Client: A tryptophan stands out in one loop of my target, a bacterial Raf kinase inhibitor-like protein of the YbhB/YbcL family. What would suit the surface around it? I have a helical minibinder of 88 residues to start from.

Target: MHELQVTSSQFENEGWMPDSLAGYGEDRSPELFVDNIPEGTAALAIVMDDLDHPLEKGFNHWVAWNVTPSTRIPGSMPKGATLETPIHIEQGIGYGKHGYRGPKPPFNWNHRYRFTVYALDAKLDISTDSKKEQLMEAIENHVLASGMLTGKYQRRHA

Starting binder: QKKKKKKELMKELKKLMKKMKKFYKYFRKQNGGDPEAKKELIELFKEYFAEFLDPYNEENGDDGDDDDDVALAEARAMFKIFLSSFTQ

Folding the sequences together gives this model.
């Protein structure tokens, strides 16, 4: 099984995400580094899920595709259905509409947030109104590799 | 077609309320009868409901269709009644 190495300059795997990435803070998407991208990769896809959401298993915060297959995905990506800068990215509908929406766990609860990056052998032709479900259907049979980065977040003054 | 959109909204709202009811039972078991914890949970449910409605508000934002506004008003009324079932 081919595995991408996904890291961030802003938190370690299973480490605490800073307030700059959280919905209670600045709500900026993290800078991501993607290593071990296979030859033949035409695009990346990104999914971010709250693993501990009280009402929905794997509550989706960010869904994106046709991302430029670069070893660096810049932080603070703007909202927008289709962006050409700083990289090409198409962003669908999750908790963040056409973009990232950061951790916002209730009370003083600690939630885990998993970023999954997929390396795809083709670009996708799906509407930017697509949600995680449509993305996951579209990438079936196109995934060359995947990798995960999980952070955790807790509101400091519950 | 309008009936289909309203039917889908109400179907999804009932799913949301069922999940909330299930979580409320768990929450009450874990927190006893603490009235402050209950108050905070009700506010959380209101926040989740507002987020549930966001896609439907944007879909209706520029078409001027009064039937969509009626469906949203009915959803809000149903949710208000639902929330009252958790108060004494």
């Amino acid at each position: 099984m081919h595995e991408l190495q996904v890291t961030s300059s802003q938190f370690e795997n299973e480490g605490w995400m800073p307030d700059s990435l959280a919905g209670y803070g600045e709500d900026r998407s993290p800078e991501l580094f993607v290593d071990n991208i296979p030859e033949g990769t035409a695009a990346l896809a990104i999914v971010m899920d709250d693993l501990d959401h009280p009402l929905e298993k794997g509550f989706n915060h960010w869904v994106a595709w046709n991302v430029t297959p670069s070893t660096r995905i810049p932080g603070s990506m703007p909202k927008g259905a289709t962006l050409e800068t700083p990289i090409h990215i198409e962003q669908g509908i999750g908790y963040g509409k056409h973009g990232y929406r950061g951790p916002k766990p209730p009370f003083n609860w600690n939630h885990r947030y998993r970023f999954t990056v997929y390396a795809l052998d083709a670009k996708l032709d799906i509407s930017t109104d697509s949600k995680k479900e449509q993305l996951m259907e579209a990438i079936e049979n196109h995934v060359l590799a995947s990798g995960m980065l999980t952070g955790k977040y807790q509101r400091r003054h519950a | 077609q309008k009936k289909k959109k309203k039917k889908e909204l109400m179907k999804e709202l009932k799913k949301l309320m069922k999940k909330m009811k299930k979580f409320y039972k768990y929450f009450r078991k874990q927190n006893g009868g603490d009235p402050e914890a209950k108050k905070e949970l009700i506010e959380l449910f209101k926040e989740y409901f507002a987020e549930f409605l966001d896609p439907y508000n944007e879909e209706n934002g520029d078409d001027g269709d009064d039937d969509d506004d009626v469906a949203l008003a009915e959803a809000r009324a149903m949710f208000k009644i639902f929330l009252s079932s958790f108060t004494q």

Consultant: All the structures and outcomes here are computed, and none is measured. The starting binder is our first template, the best design so far against which each variant is judged. The model cannot place it reliably on the target.

Client: What does Y24F/D54N/P55T do, in helices 1 and 2?

Consultant: It ranks lower. The edits remove a hydroxyl, a charge and a proline, but neither design has a dependable pose, so there are no contacts to explain the drop.

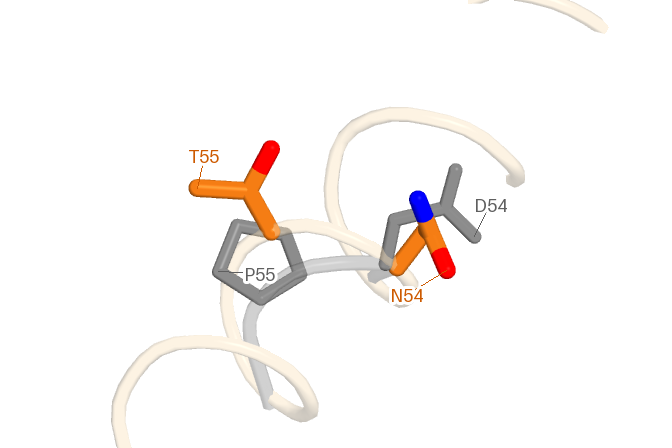
D54N and P55T, with the old binder laid onto the new pose and no target residue near enough to draw; close-ups show old side chains gray, new ones orange and target residues blue. Here and below, any dashes link polar atoms that lie close in one sampled model; some don't hold up in repeat predictions, and the text doesn't count them.

Client: And L16E, in helix 1?

Consultant: That is predicted to be deleterious. A charge in place of leucine might disturb the binder's own packing, but with the pose still unresolved, that is a guess.

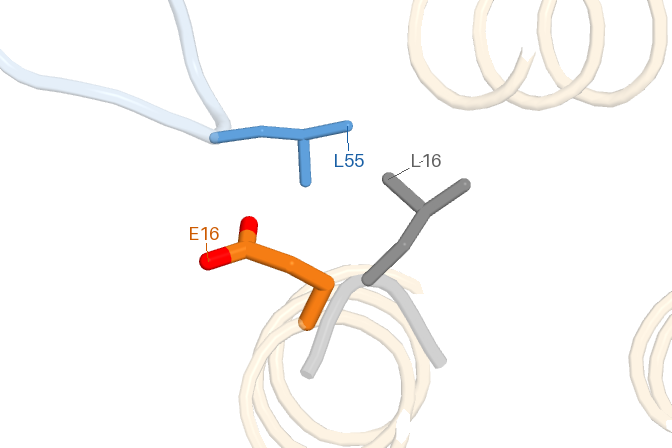
L16E, shown with target Leu55.

Client: How about L44F, in helix 2?

Consultant: This variant is more likely to bind, by the model, and becomes the template. A credible pose appears, with binder Phe44 against target His53, Pro54, Leu55 and Pro106. A broad, flat ring probably covers this largely nonpolar patch better than leucine can.

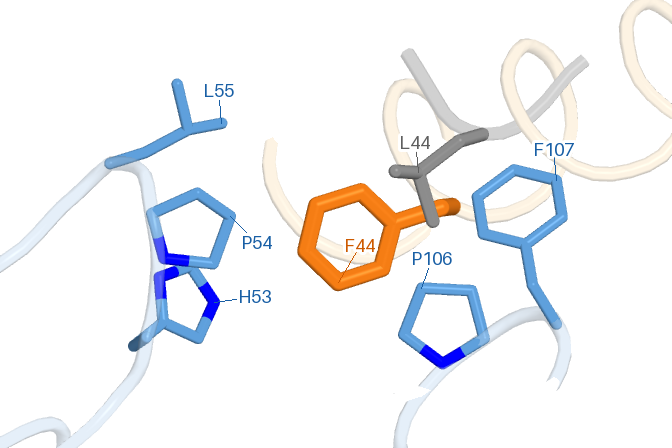
L44F among target His53, Pro54, Leu55, Pro106 and Phe107.

Client: Suppose we add Y48I/E59Q/D69A, across helices 2 and 3?

Consultant: It ranks lower, and the pose becomes uncertain again. In the template, binder Tyr48 rests against target His53, Leu55, Glu56 and Phe59 and hydrogen-bonds to Glu56, while binder Glu59 and Asp69 have no lasting target contact. With the edits made together, none can be blamed individually.

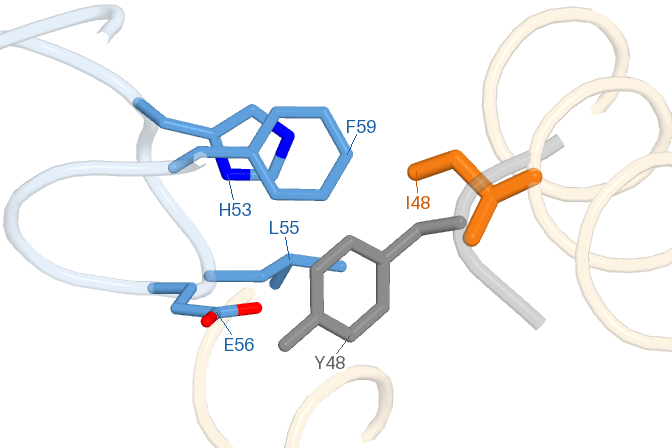
Y48I beside target His53, Leu55, Glu56 and Phe59.

Client: What happens with E47W, in helix 2?

Consultant: It is expected to reduce affinity sharply. Binder Glu47 lies against target Tyr95, hydrogen-bonds to it and forms a salt bridge with target Arg101. With tryptophan, no reliable pose remains. Losing the negative charge beside a basic residue, adding so much bulk, or both could be responsible.

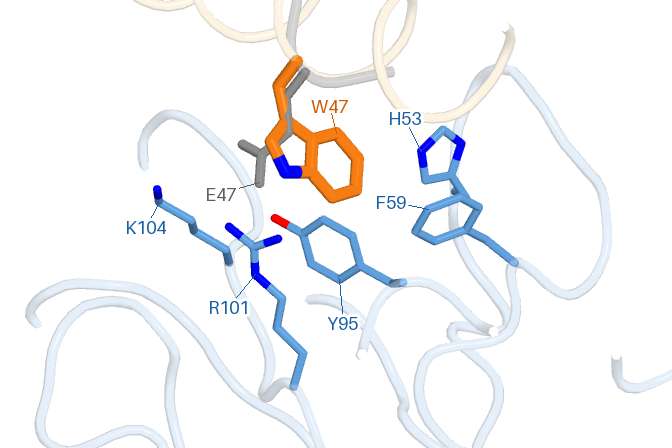
E47W laid onto the earlier design's pose, near target Tyr95, Arg101 and Lys104.

Client: And a tryptophan through F44W?

Consultant: That is predicted to be neutral, so Phe44 stays. The larger ring meets the same target His53, Pro54, Leu55 and Pro106, while binder Phe45 loses touch with target Leu55. The patch seems to accept either aromatic, with no reward for extra size.

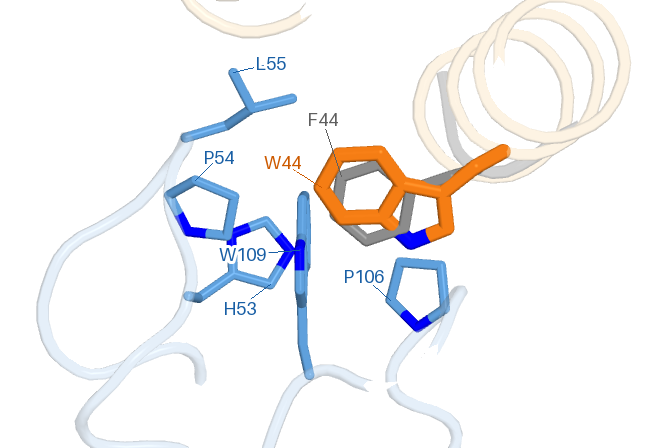
F44W with target His53, Pro54, Leu55, Pro106 and Trp109.

Client: Where does E51A/P55T/L83I land?

Consultant: It ranks higher, and all three edits carry forward. In helix 2, binder Ala51 keeps the glutamate's contact with target Tyr95 but gives up its salt bridge to Lys97. Binder Thr55 settles against target Lys131, which proline only grazes, and binder Phe44 now reaches target Trp109. Position 83, in helix 3, has no stable target contact either way. Replacing proline may steady the helix, though no edit is isolated.

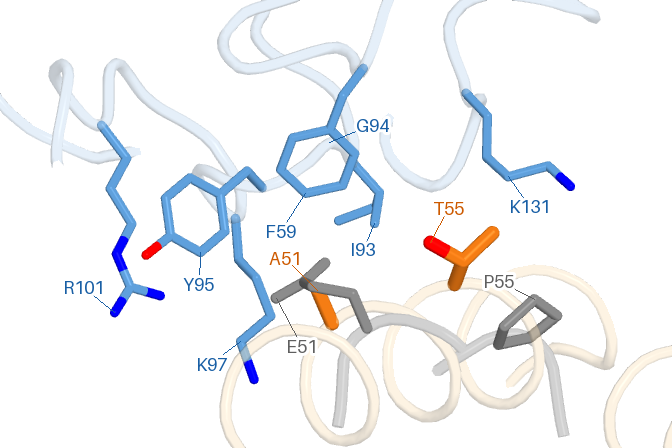
E51A and P55T near target Ile93, Tyr95, Lys97 and Lys131.

Client: What about Y48I alone, on this template?

Consultant: It is expected to enhance affinity, and we keep it. Of the tyrosine's contacts, binder Ile48 retains only target Leu55. The binder also loses Phe44's contact with target Trp109, Phe45's with Leu55 and Glu47's hydrogen bond to Tyr95. In exchange, binder Asp54 meets target Gly96 and binder Thr55 meets Ile93. The smaller side chain may let helix 2 sit closer to that loop, although the earlier variant containing it suggests that context matters.

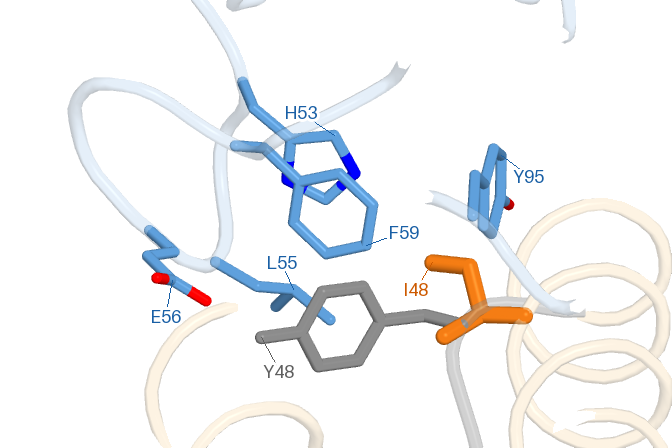
Y48I with target His53, Leu55, Glu56, Phe59 and Tyr95.

Client: And E59Q by itself?

Consultant: The edit is predicted to be beneficial and joins the template. Binder Glu59 now touches target Ile93 and pairs with Lys131. Glutamine keeps the Ile93 contact and trades the salt bridge for a hydrogen bond to the backbone of target Asp129. Its amide can donate that bond, which a charged glutamate cannot. So the earlier setback of Y48I/E59Q/D69A may reflect D69A or the older template.

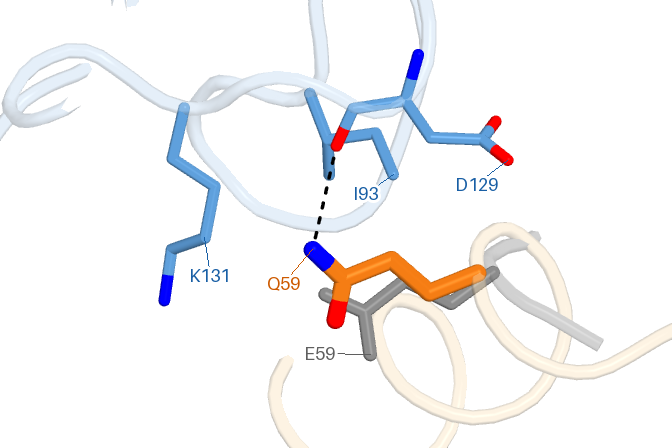
E59Q beside target Ile93, Asp129 and Lys131.

Client: In helix 1, how does F23D fare?

Consultant: The variant is far less likely to bind, by the model. Binder Phe23 lies against target Pro54 and Trp109, and with aspartate the model no longer settles on a pose. A short, charged side chain presumably cannot cover those rings and is costly to bury against them.

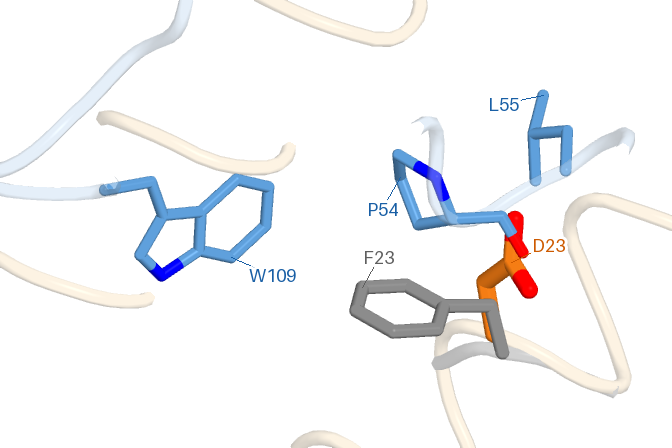
F23D laid onto the earlier design's pose, with target Pro54, Leu55 and Trp109.

Client: What is the verdict on L41Y, in helix 2?

Consultant: It ranks much lower. Binder Leu41 brushes target Phe107 and Trp109, while tyrosine brushes only Phe107. Binder Met20 loses target Leu55, and binder Asp54 gains a salt bridge with Lys97. These shifts hardly explain so large a drop; perhaps the bulky ring disturbs how the binder's helices fit together.

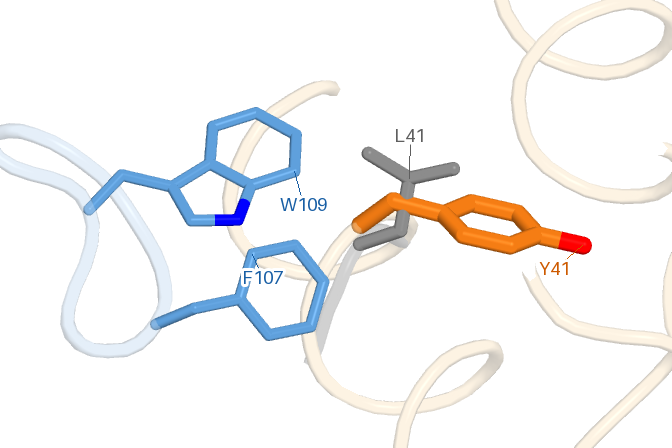
L41Y near target Phe107 and Trp109.

Client: Take K11A/M20Q/E58I, in helices 1 and 2.

Consultant: That set is predicted to be strongly deleterious. Binder position 11 has no regular target contact with either residue. Binder Gln20 still touches target Leu55, but puts a polar amide where methionine offers a nonpolar surface. Binder Glu58 rests on target Ile93 and His98, whereas Ile58 here only skims Lys97. Binder Asp54 also loses target Gly96, and Gln59 loses Ile93 and its bond to Asp129. That end of helix 2 seems to loosen, but the cause cannot be pinned on one edit.

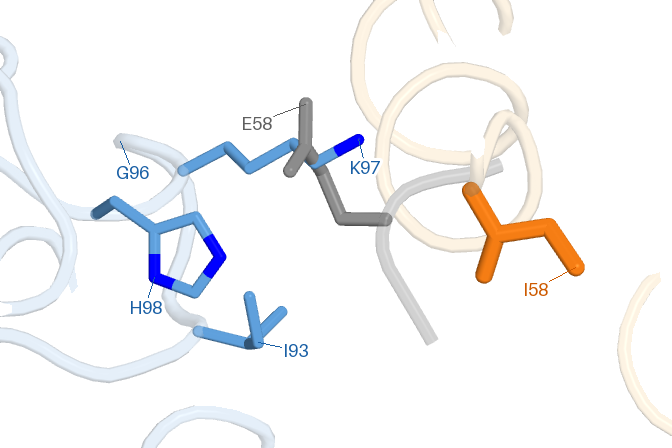
E58I with target Ile93, Gly96, Lys97 and His98.

Client: And the combination D54N/E58I/D68A?

Consultant: This one is more likely to bind, by the model, and is the new template. Where aspartate merely touches target Gly96, binder Asn54 hydrogen-bonds to its backbone. Binder Ile58 now keeps the glutamate's contacts with target Ile93 and His98, a plausible setting for a nonpolar side chain. Position 68, in helix 3, has no persistent target contact before or after. The credit is shared, but Ile58 is evidently tolerated, which shifts suspicion for the previous drop toward M20Q or K11A.

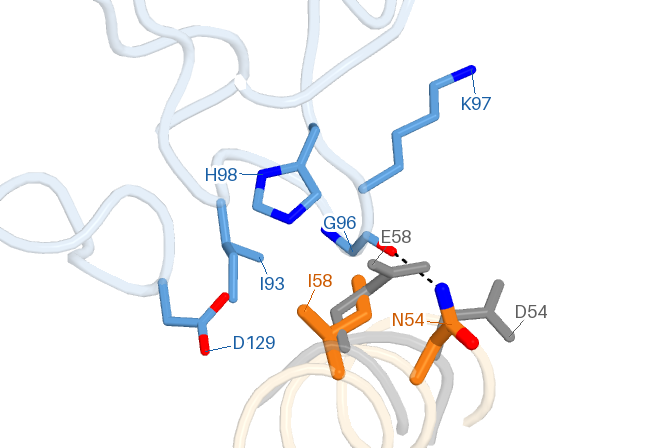
D54N and E58I near target Ile93, Gly96, Lys97, His98 and Asp129.

Client: Does G61K, in the loop after helix 2, change anything?

Consultant: It ranks about level, so the template stands. Neither glycine nor lysine engages the target consistently, and the added charge appears to have no partner there.

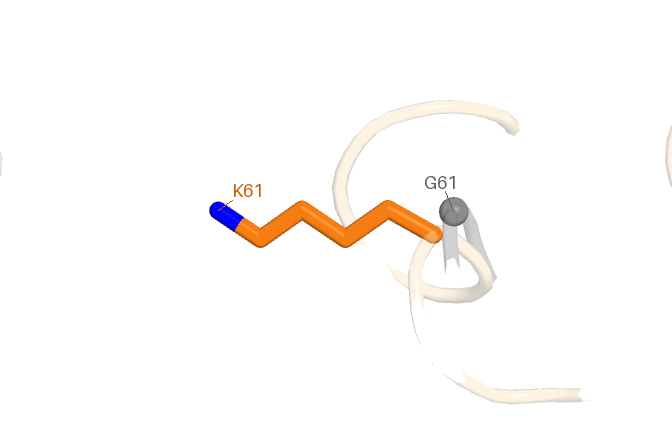
G61K, with no target residue near enough to draw.

Client: How does I48H/A51D/K80E compare?

Consultant: It is expected to reduce affinity greatly. Binder His48 keeps target Leu55 and adds Phe59, while binder Asp51 keeps target Tyr95 and adds a salt bridge with Arg101. Binder Phe45 regains target Leu55, and position 80, in helix 3, stays out of steady contact. However, binder Glu40 loses target Pro106 and Phe44 loses His53. The polar replacements may shift helix 2 or be costly to bury, though their effects cannot be separated from K80E.

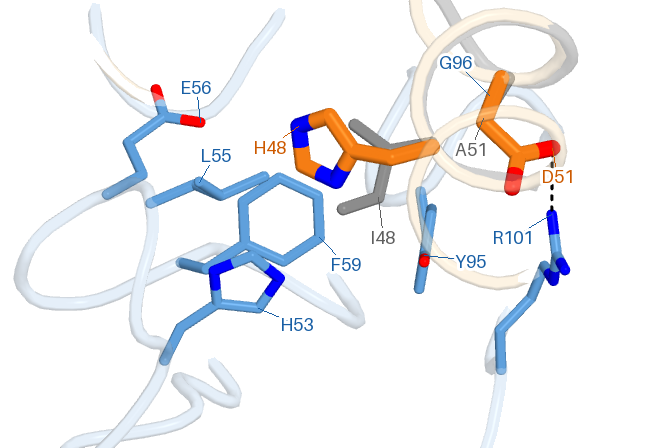
I48H and A51D with target Leu55, Phe59, Tyr95 and Arg101.

Client: What of A37L, in helix 2?

Consultant: No real change in affinity is expected, and it is not kept. Leucine makes fuller contact with target Phe107 than alanine's glancing one, and binder Gln59 comes against target Asp129. The added nonpolar contact seems to bring little here.

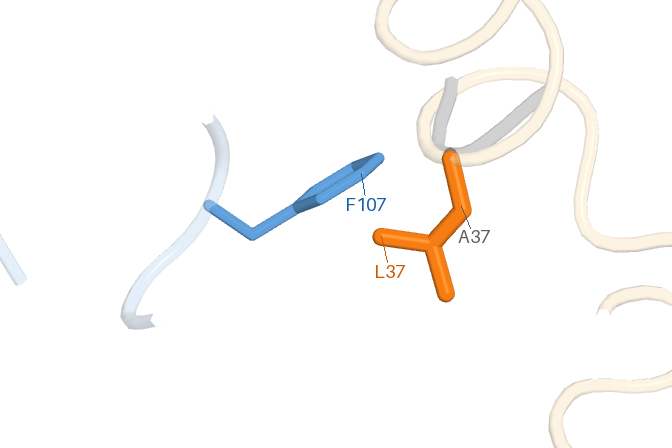
A37L beside target Phe107.

Client: And N57A, in the same helix?

Consultant: It is predicted to be neutral, leaving the template as it is. Neither side chain holds a contact with the target. Binder Ile48 slips off target Leu55, at no evident cost.

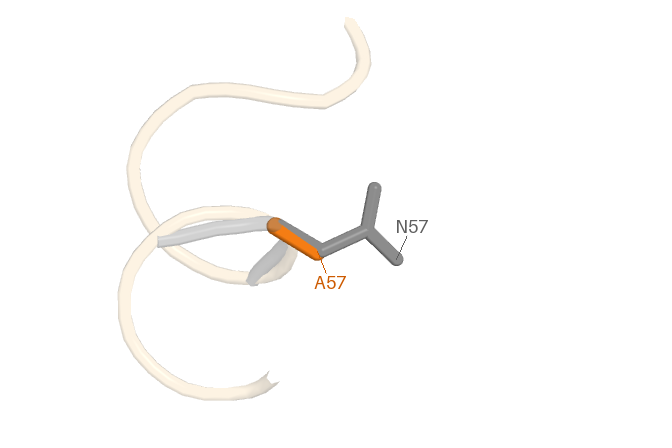
N57A, with no target residue close enough to show.

Client: Which design comes out best overall?

Consultant: The one carrying L44F/Y48I/E51A/D54N/P55T/E58I/E59Q/D68A/L83I. It ranks far higher than the start, and the model is confident about its interface.

Final binder: QKKKKKKELMKELKKLMKKMKKFYKYFRKQNGGDPEAKKELIEFFKEIFAAFLNTYNIQNGDDGDDDADVALAEARAMFKIFISSFTQ

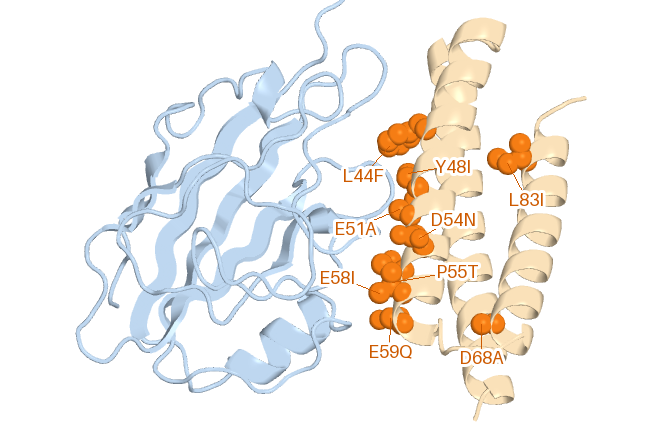
The whole final complex, with the target pale blue, the binder pale orange and side chains that differ from the start as orange spheres.

Client: So what does this target want from a binder?

Consultant: The predictions favor aromatic cover for its nonpolar loops. Binder Phe44 meets target His53, Pro54, Pro106 and Trp109, and tryptophan serves about as well there. Binder Phe23 covers target Pro54 and Trp109, and Phe27 covers Phe107 and Trp109. Around them, binder Leu41 touches target Phe107, while Lys19, Met20 and the compact Ile48 meet target Leu55.

They also favor keeping acids beside the target's basic residues at two places. Binder Glu40 pairs with target Arg155 and hydrogen-bonds to the backbone of Phe107, though it is never varied. Binder Glu47 pairs with target Lys104 in the final pose.

Further along helix 2, the preferred side chains are uncharged. Binder Ala51 sits on target Tyr95, Thr55 on Ile93, and Ile58 on Ile93 and His98, while the amides of Asn54 and Gln59 bond to the backbone of target Gly96 and Asp129. Among these, only Gln59 is supported by a single edit.

The predictions argue against aspartate at binder position 23, tyrosine at 41 and tryptophan at 47, and less certainly against glutamine at 20 or histidine at 48 combined with aspartate at 51. Nor do they favor adding salt bridges for their own sake: variants that give one up can rank higher, and variants that gain one can rank much lower.